The target here is FliJ from Acetobacter, a flagellar protein that belongs to the export machinery in bacteria; the chain below may be just one domain of it. The binder is a nanobody of 123 residues. Every structure and outcome below is computed by a prediction model, not measured, and may not reflect real binding.

Target sequence (FliJ): MSSDRIRSLRVLEKLRLAEVDKARIQVAQSLQVEKNIQLEIAKKEKDITENASFVYDNPAGEASSGIQALEASYREWLPKAKDILEKLQDDLKVAKENTEARRSELIRVNASHEAVKSLIESELQEIKIAQERKQQAEIDDISRTQFLKKRRNIV

Starting nanobody: QVQLQESGGGLVQAGGSLRVSCAASGRSVSDYVVAWFRQAPGKEREFLAAMLRSGVTQYGDSVRGRFTISRDYAKNSVDLQLDGLRPEDTAVYYCAAVKRLPVIFGAGEFDYWGQGTQVTVSS

This is the structural model for those sequences.
């Protein structure tokens, strides 16, 4: 009876632990998505800064048609680059929301696993207490029997 | 409304390579998070790789380093290069799309699906 219940609880505990492991992996995956987006944002921001420097930091004395062509190319490219950056920032916002949801889910499944562990501990403690009570009762019966034997031998 | 059509499946020897393609019509693939899944008989659909609207990629753990997702604007497609193929890669490969980055890369988070293309890897 008690060993069957503990065996069932240990099976459940293993299932709950697998749920925790899955949730932990999902948090890690979500954080990797955040990292990938953040790296791309940094690259795009760097491109915008470096291309501006290339266009506007040219020394005096360069051919004016060459500078005008560079400025024209940059002016055409810049809105497209900013549009991509906006999409990246939108994706990062959603990715951060997803990570928060995954962290909340990990907290919930971990609490469920800990609850099963507590049930196992409680069941084992009840068995231990019952065994100690039974052993004490057996000891008390032996002592009482020996005491009654001594009283009968008194004259 | 986006419509998706997979192609490029077939029979390939173990260790070989194959390229599957997901062509979109009606809308640009750049408007969607596009993902590849696969489903072996008796198993659930498994996430393989995703291409975010921004071009950021994400891979499932089981295929990291062997599969490569890419986007082709001229063909309006998202392709999956399958390298180092093994018999356990045998499955129907599905393309799927959704407008927002989903909370997880599970099949239930995707709104639009292709019909699938069979990939069979022989030993």
């Amino acid at each position: 009876m008690s060993s069957d219940r503990i065996r069932s609880l240990r099976v459940l505990e293993k299932l709950r632990l697998a749920e925790v492991d899955k949730a932990r992996i999902q948090v890690a995956q979500s954080l990797q998505v955040e990292k990938n987006i953040q790296l791309e944002i940094a690259k795009k921001e760097k491109d915008i800064t470096e291309n501006a420097s290339f266009v506007y930091d040219n020394p005096a004395g360069e051919a004016s048609s060459g500078i005008q062509a560079l400025e024209a190319s940059y002016r055409e490219w810049l809105p497209k680059a900013k549009d991509i950056l906006e999409k990246l920032q939108d994706d990062l916002k959603v990715a951060k929301e997803n990570t928060e949801a995954r962290r909340s889910e990990l907290i919930r499944v971990n609490a469920s696993h800990e609850a099963v562990k507590s049930l196992i501990e409680s069941e084992l403690q009840e068995i231990k207490i019952a065994q100690e009570r039974k052993q004490q009762a057996e000891i008390d019966d032996i002592s009482r029997t020996q005491f009654l034997k001594k009283r009968r031998n008194i004259v | 409304q986006v419509q998706l059509q997979e192609s490029g499946g077939g029979l390939v020897q173990a260790g070989g390579s194959l390229r599957v393609s997901c062509a979109a019509s009606g809308r640009s693939v750049s408007d969607y998070v596009v993902a590849w899944f696969r489903q072996a008989p008796g198993k659930e659909r498994e996430f393989l790789a995703a291409m975010l609207r921004s071009g950021v990629t994400q891979y499932g753990d089981s295929v990291r380093g062997r599969f490569t997702i890419s986007r082709d604007y001229a063909k309006n497609s998202v392709d999956l290069q399958l390298d180092g193929l093994r018999p356990e890669d045998t499955a129907v490969y599905y393309c799927a799309a959704v407008k927002r980055l989903p909370v997880i890369f599970g099949a239930g988070e995707f709104d639009y699906w292709g019909q699938g293309t069979q990939v069979t890897v022989s030993s």

Numbering is sequential along each chain, so the nanobody positions won't match the usual antibody schemes.

The site is on two helical stretches of the target. One carries Q26, V33, N36, I37 and E40; the other carries K87, L88, D91, V94, A95, N98 and R102. It's a mixed surface, with small greasy patches set among polar and charged side chains. In the starting model, the nanobody's CDR2 covers the first stretch and reaches K87–D91 on the second: L52 sits on I37, R53 forms a salt bridge with D91, S54 hydrogen-bonds to D91, V56 rests against N36, I37 and E40, and Q58 touches V33 and hydrogen-bonds to N36. CDR3 lies along the rest of the second stretch, with L101 on V94 and A95, P102's backbone bonded to N98, and V103 and I104 against R102.

Each mutant below is compared with the running best, which is this starting design to begin with.

The first mutant swaps an aromatic CDR3 residue for a smaller aliphatic one. Predicted affinity for the F105L variant goes down. In the nanobody, F105 only grazes target V33, and the model finds no settled placement for L105. So little contact is at stake that the interface doesn't explain the drop. F105 stays.

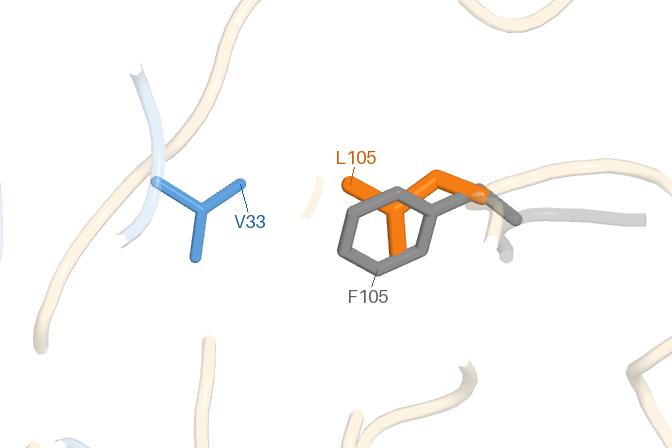
Close-up of F105L near target V33, with the old side chain in gray, the new one in orange and the target in blue. In every panel, a dashed line is a polar contact in that particular model; the description keeps to bonds found in a majority of the models.

Next is a double replacement, V56Q + R100L. Entry note: the V56Q + R100L variant of this binder is predicted to bind the target far less tightly than the running best. V56 in CDR2 rests on target N36, I37 and E40, while R100 in CDR3 has only a slight touch on V94. Neither new side chain settles confidently. Polar glutamine is probably a poorer partner for greasy I37, but the two changes aren't separated. Both are dropped.

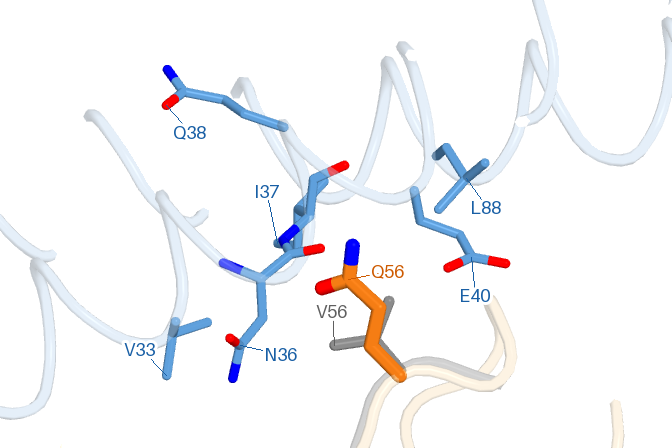
Close-up of V56Q laid onto the earlier design's pose, with target V33, N36, I37, Q38, E40 and L88.

The next mutant changes both CDR loops, with Q58L in CDR2 and V103S in CDR3. Note on Q58L + V103S: predicted binding goes up. Q58 touches target V33 and hydrogen-bonds to N36; L58 gives up that bond but packs against both. V103 lies on N98 and R102; S103 keeps N98 and hydrogen-bonds to R102. Nearby, L101's backbone gains a bond to N98 and I104 reaches Q26. A greasy side chain by V33 and a polar one by R102 seem a sensible match, though the credit is shared. Both replacements are carried forward.

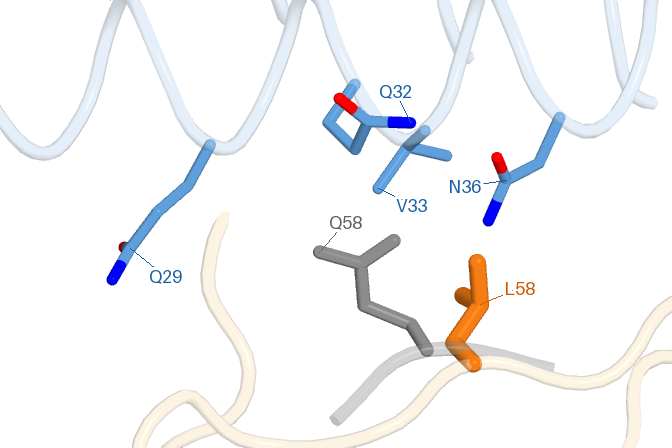
Close-up of Q58L beside target Q29, Q32, V33 and N36.

Now position 103 gets a negative charge, S103D. The S103D variant looks, by prediction, like a worse binder than the running best. D103 still packs against target N98 and trades serine's hydrogen bond to R102 for a salt bridge. On paper that's an attractive pairing of opposite charges, so the contacts don't explain the loss. S103 stays.

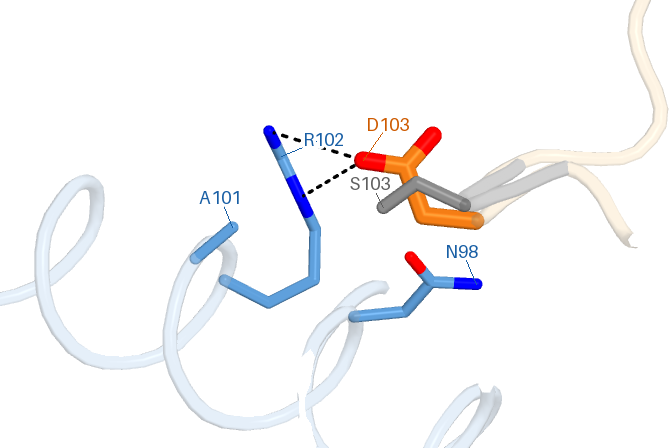
Close-up of S103D beside target N98, A101 and R102.

Back in CDR2, R53L removes a positive charge. R53L is predicted to be neutral for binding. R53 makes a salt bridge with target D91; L53 merely skims K87 and D91. Losing an ion pair at so little cost suggests that it contributes little to the predicted affinity. With no gain to bank, R53 is kept.

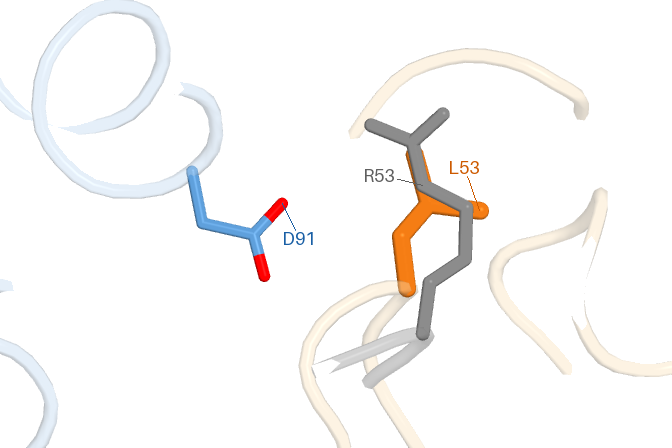
Close-up of R53L beside target D91.

F105L comes round again, this time on a background that has L58 and S103. Predicted affinity for the F105L variant goes up. L105 has no steady target contact of its own, just as F105 had only a faint one with V33. Elsewhere, S103 now packs on target R102 as well, while L101 loses its packing on V94 and A95. That mixed ledger doesn't explain the gain. The same replacement scored the other way on the starting design, so its effect appears to depend on the background. L105 is carried forward.

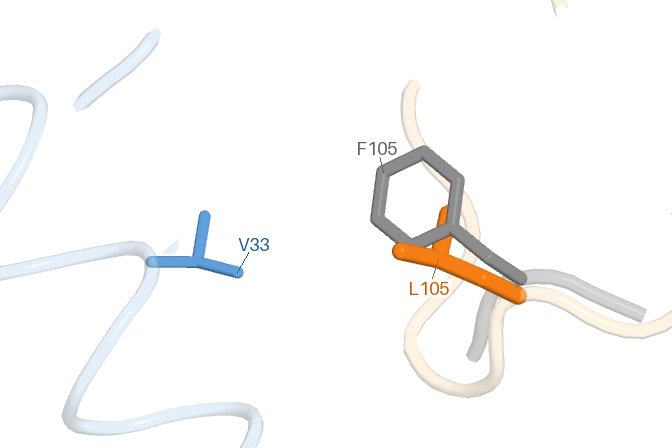
Close-up of F105L beside target V33.

The next mutant pairs two CDR2 replacements, L52Y + L58K. Entry note: the L52Y + L58K variant of this binder is predicted to bind the target far less tightly than the running best. L52 packs on target I37 and D91, and L58 on V33. The model places neither replacement with confidence. A charged lysine is likely a poor match for greasy V33, but tyrosine at 52 may be just as harmful. Both leucines stay.

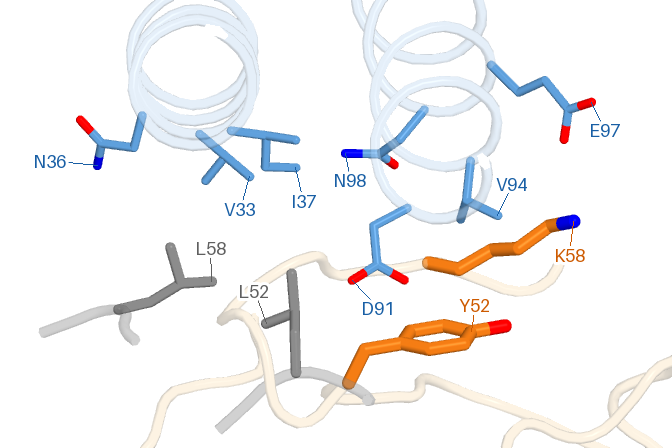
Close-up of L52Y + L58K beside target V33, N36, I37, D91, V94, E97 and N98.

T57P + L101F touches one position in each loop. Note on T57P + L101F: predicted binding goes down, and by a large margin. T57 has a marginal contact with target N36, while L101 uses its backbone to hydrogen-bond N98. Neither new residue has a reliable placement. Proline restricts the backbone and phenylalanine is bulkier than leucine, so either could upset the fit. Both are rejected.

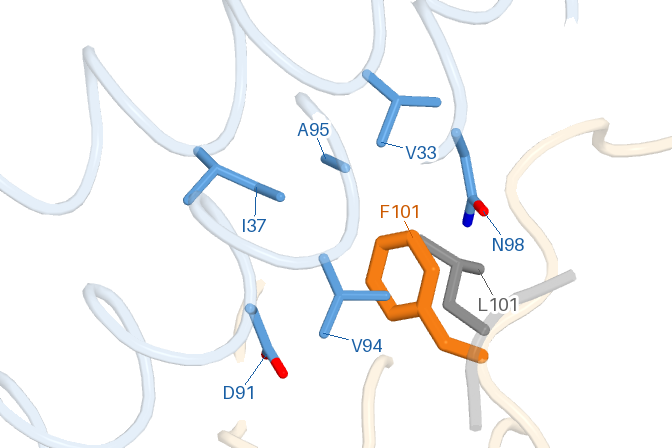
Close-up of L101F, from the T57P + L101F mutant, beside target V33, I37, D91, V94, A95 and N98.

S54I puts a greasy, branched side chain in place of a small polar one. The S54I variant looks, in the model, like a far worse binder than the running best. S54 packs on target K87 and L88 and hydrogen-bonds to D91 through both its backbone and its side chain. I54 has no dependable pose. Isoleucine's side chain can't hydrogen-bond, which probably leaves charged D91 poorly served. S54 remains.

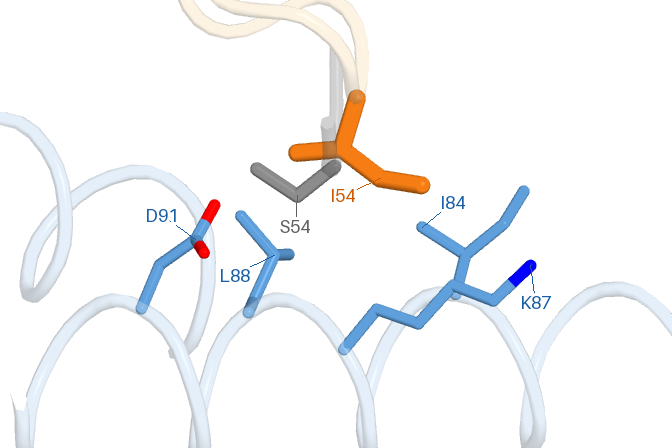
Close-up of S54I beside target I84, K87, L88 and D91.

L101Y tests CDR3 position 101 by itself. L101Y is predicted to be strongly unfavorable for binding. L101's listed contact is a backbone hydrogen bond to target N98, which doesn't depend directly on the side chain. Even so, Y101 can't be placed confidently. The likeliest reading is that a large aromatic ring doesn't fit here. L101 stays.

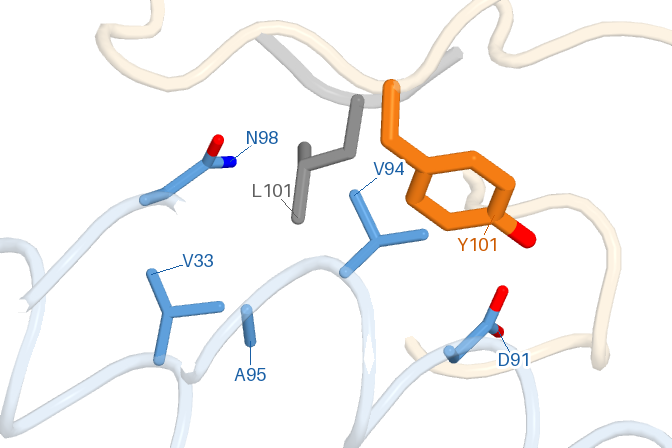
Close-up of L101Y laid onto the earlier design's pose, with target V33, D91, V94, A95 and N98.

S103V restores the starting residue at 103 while keeping L58 and L105. Predicted affinity for the S103V variant goes down sharply. V103 packs on target N98, A101 and R102, with a backbone hydrogen bond to R102, and L101 picks up A95. Serine's own side-chain bond to R102 is gone, which may matter, but the contact list is otherwise fuller, so it doesn't really account for so large a drop. S103 is retained.

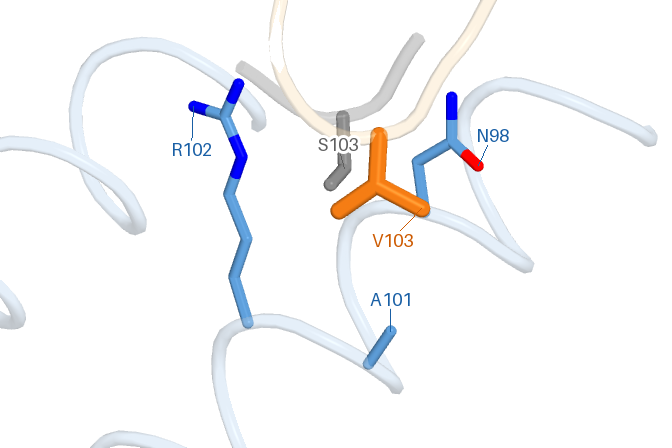
Close-up of S103V beside target N98, A101 and R102.

The next mutant is R53S + I104P. Entry note: the R53S + I104P variant of this binder is predicted to bind the target about as tightly as the running best. R53 now only skims target D91, and S53 does much the same with K87 and D91. I104 packs on Q26 and R102; P104 keeps only Q26. The bonds from P102's backbone to N98 and from S103 to R102 disappear, while L101 gains A95. Those losses look costly, yet the prediction barely moves, and the contacts don't say why. Neither replacement is adopted.

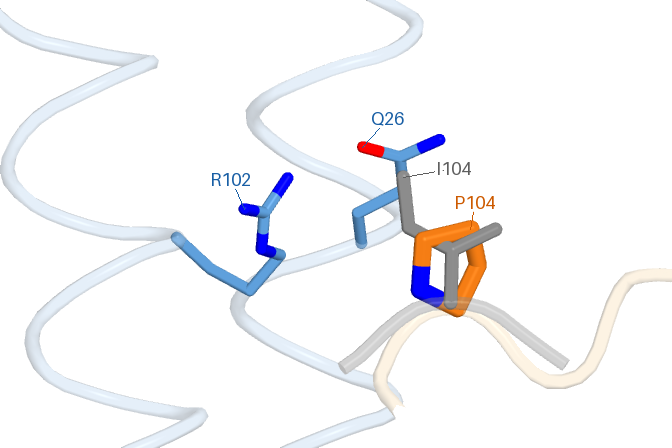
Close-up of I104P, from the R53S + I104P mutant, beside target Q26 and R102.

R53N + P102Y combines a CDR2 replacement with one in CDR3. Note on R53N + P102Y: predicted binding goes down, again by a lot. R53 has its faint contact with target D91, and P102 offers a backbone hydrogen bond to N98. Neither new side chain finds a trustworthy position. Position 53 has tolerated other changes, so bulky Y102 is the likelier culprit, though this pair can't prove it. Both are discarded.

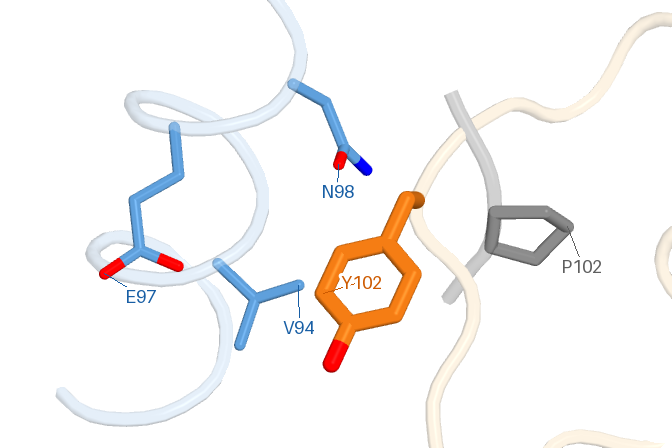
Close-up of P102Y, from the R53N + P102Y mutant, laid onto the earlier design's pose, with target V94, E97 and N98.

L52Y + V56A alters two neighboring CDR2 contacts. The L52Y + V56A variant looks, by prediction, like a far worse binder than the running best. L52 covers target I37 and D91, and V56 covers I37 and E40. Both replacements lack a confident pose. Alanine offers less greasy surface to I37, and tyrosine is larger and more polar than leucine; either or both may be responsible. L52 and V56 stay.

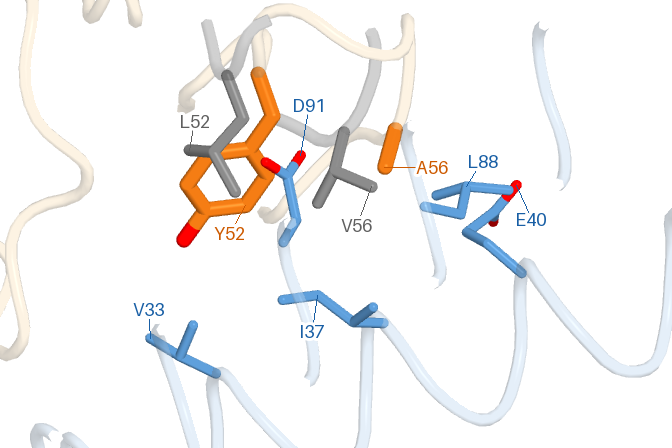
Close-up of L52Y + V56A beside target V33, I37, E40, L88 and D91.

R53F + L101G adds bulk in CDR2 and removes it in CDR3. R53F + L101G is predicted to be strongly unfavorable for binding. F53 actually gains contact, packing on target K87 and D91 with a backbone bond to D91. G101 loses the bond to N98 and just brushes D90, and the whole binder sits differently. Glycine's lack of a side chain may loosen this anchor, but the shift can't be pinned on one change. Neither is kept.

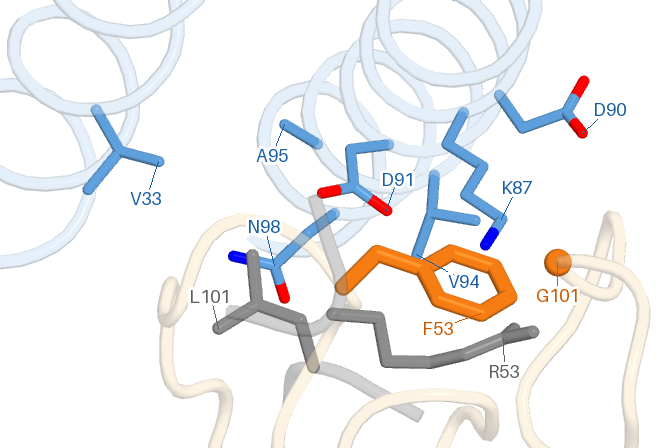
Close-up of R53F + L101G beside target V33, K87, D90, D91, V94, A95 and N98.

P102S + I104W changes two CDR3 residues. Predicted affinity for the P102S + I104W variant goes down, by a large amount. P102's backbone bonds to target N98, and I104 packs on Q26 and R102. The model is unsure where either new residue goes. Tryptophan is much larger than isoleucine and may not fit, but P102S could contribute too. Both positions revert.

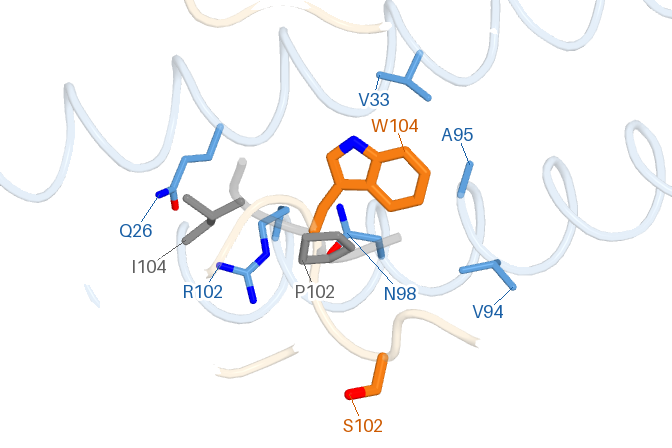
Close-up of P102S + I104W beside target Q26, V33, V94, A95, N98 and R102.

V56L is a subtle replacement, one greasy side chain for a slightly larger one. Entry note: the V56L variant of this binder is predicted to bind the target far less tightly than the running best. L56 keeps V56's contacts with target I37 and E40. Around it, though, L52 loses I37 and S54 loses its backbone bond to D91. The extra size probably disturbs its neighbors. V56 stays.

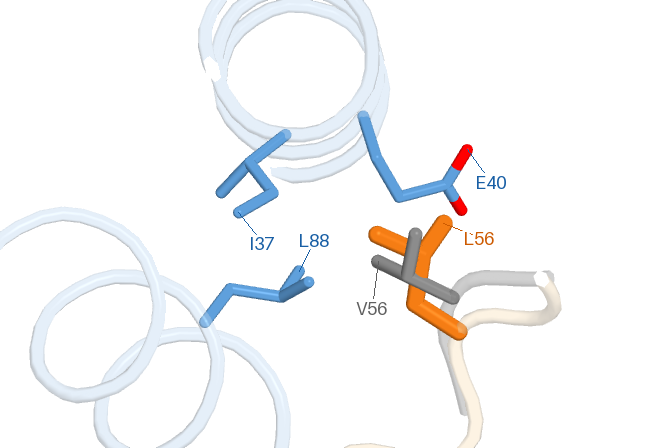
Close-up of V56L beside target I37, E40 and L88.

That leaves the start plus Q58L, V103S and F105L as the overall best, predicted to bind far better than the starting design, with moderate confidence in the modelled interface.

Final nanobody: QVQLQESGGGLVQAGGSLRVSCAASGRSVSDYVVAWFRQAPGKEREFLAAMLRSGVTLYGDSVRGRFTISRDYAKNSVDLQLDGLRPEDTAVYYCAAVKRLPSILGAGEFDYWGQGTQVTVSS

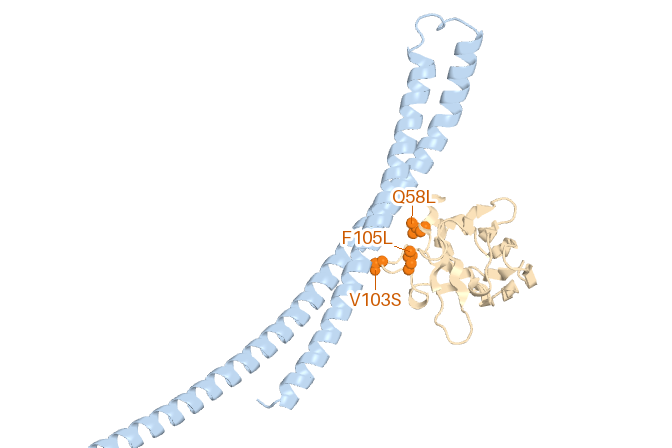
The whole final complex, with the target in pale blue, the binder in pale orange and the side chains that differ from the start as orange spheres.

So what does this target want from a binder? The predictions favor a compact, greasy CDR2 against V33 and I37: leucine at 52 and 58, and valine at 56, where even leucine is predicted to do much worse. They favor a small polar serine at 54, facing D91. In CDR3 they favor leucine at 101 and serine at 103, near N98 and R102; aspartate and valine both do worse at 103, for reasons the contacts don't settle. Proline at 102 looks worth keeping, but it was only ever changed alongside something else. Position 53 is forgiving, and 104 may accept proline but perhaps not tryptophan. Leucine at 105 helps only in the later background. Above all, avoid large aromatics at 101 and isoleucine at 54, be wary of tyrosine at 52, and don't assume that an extra salt bridge or a longer contact list means tighter predicted binding.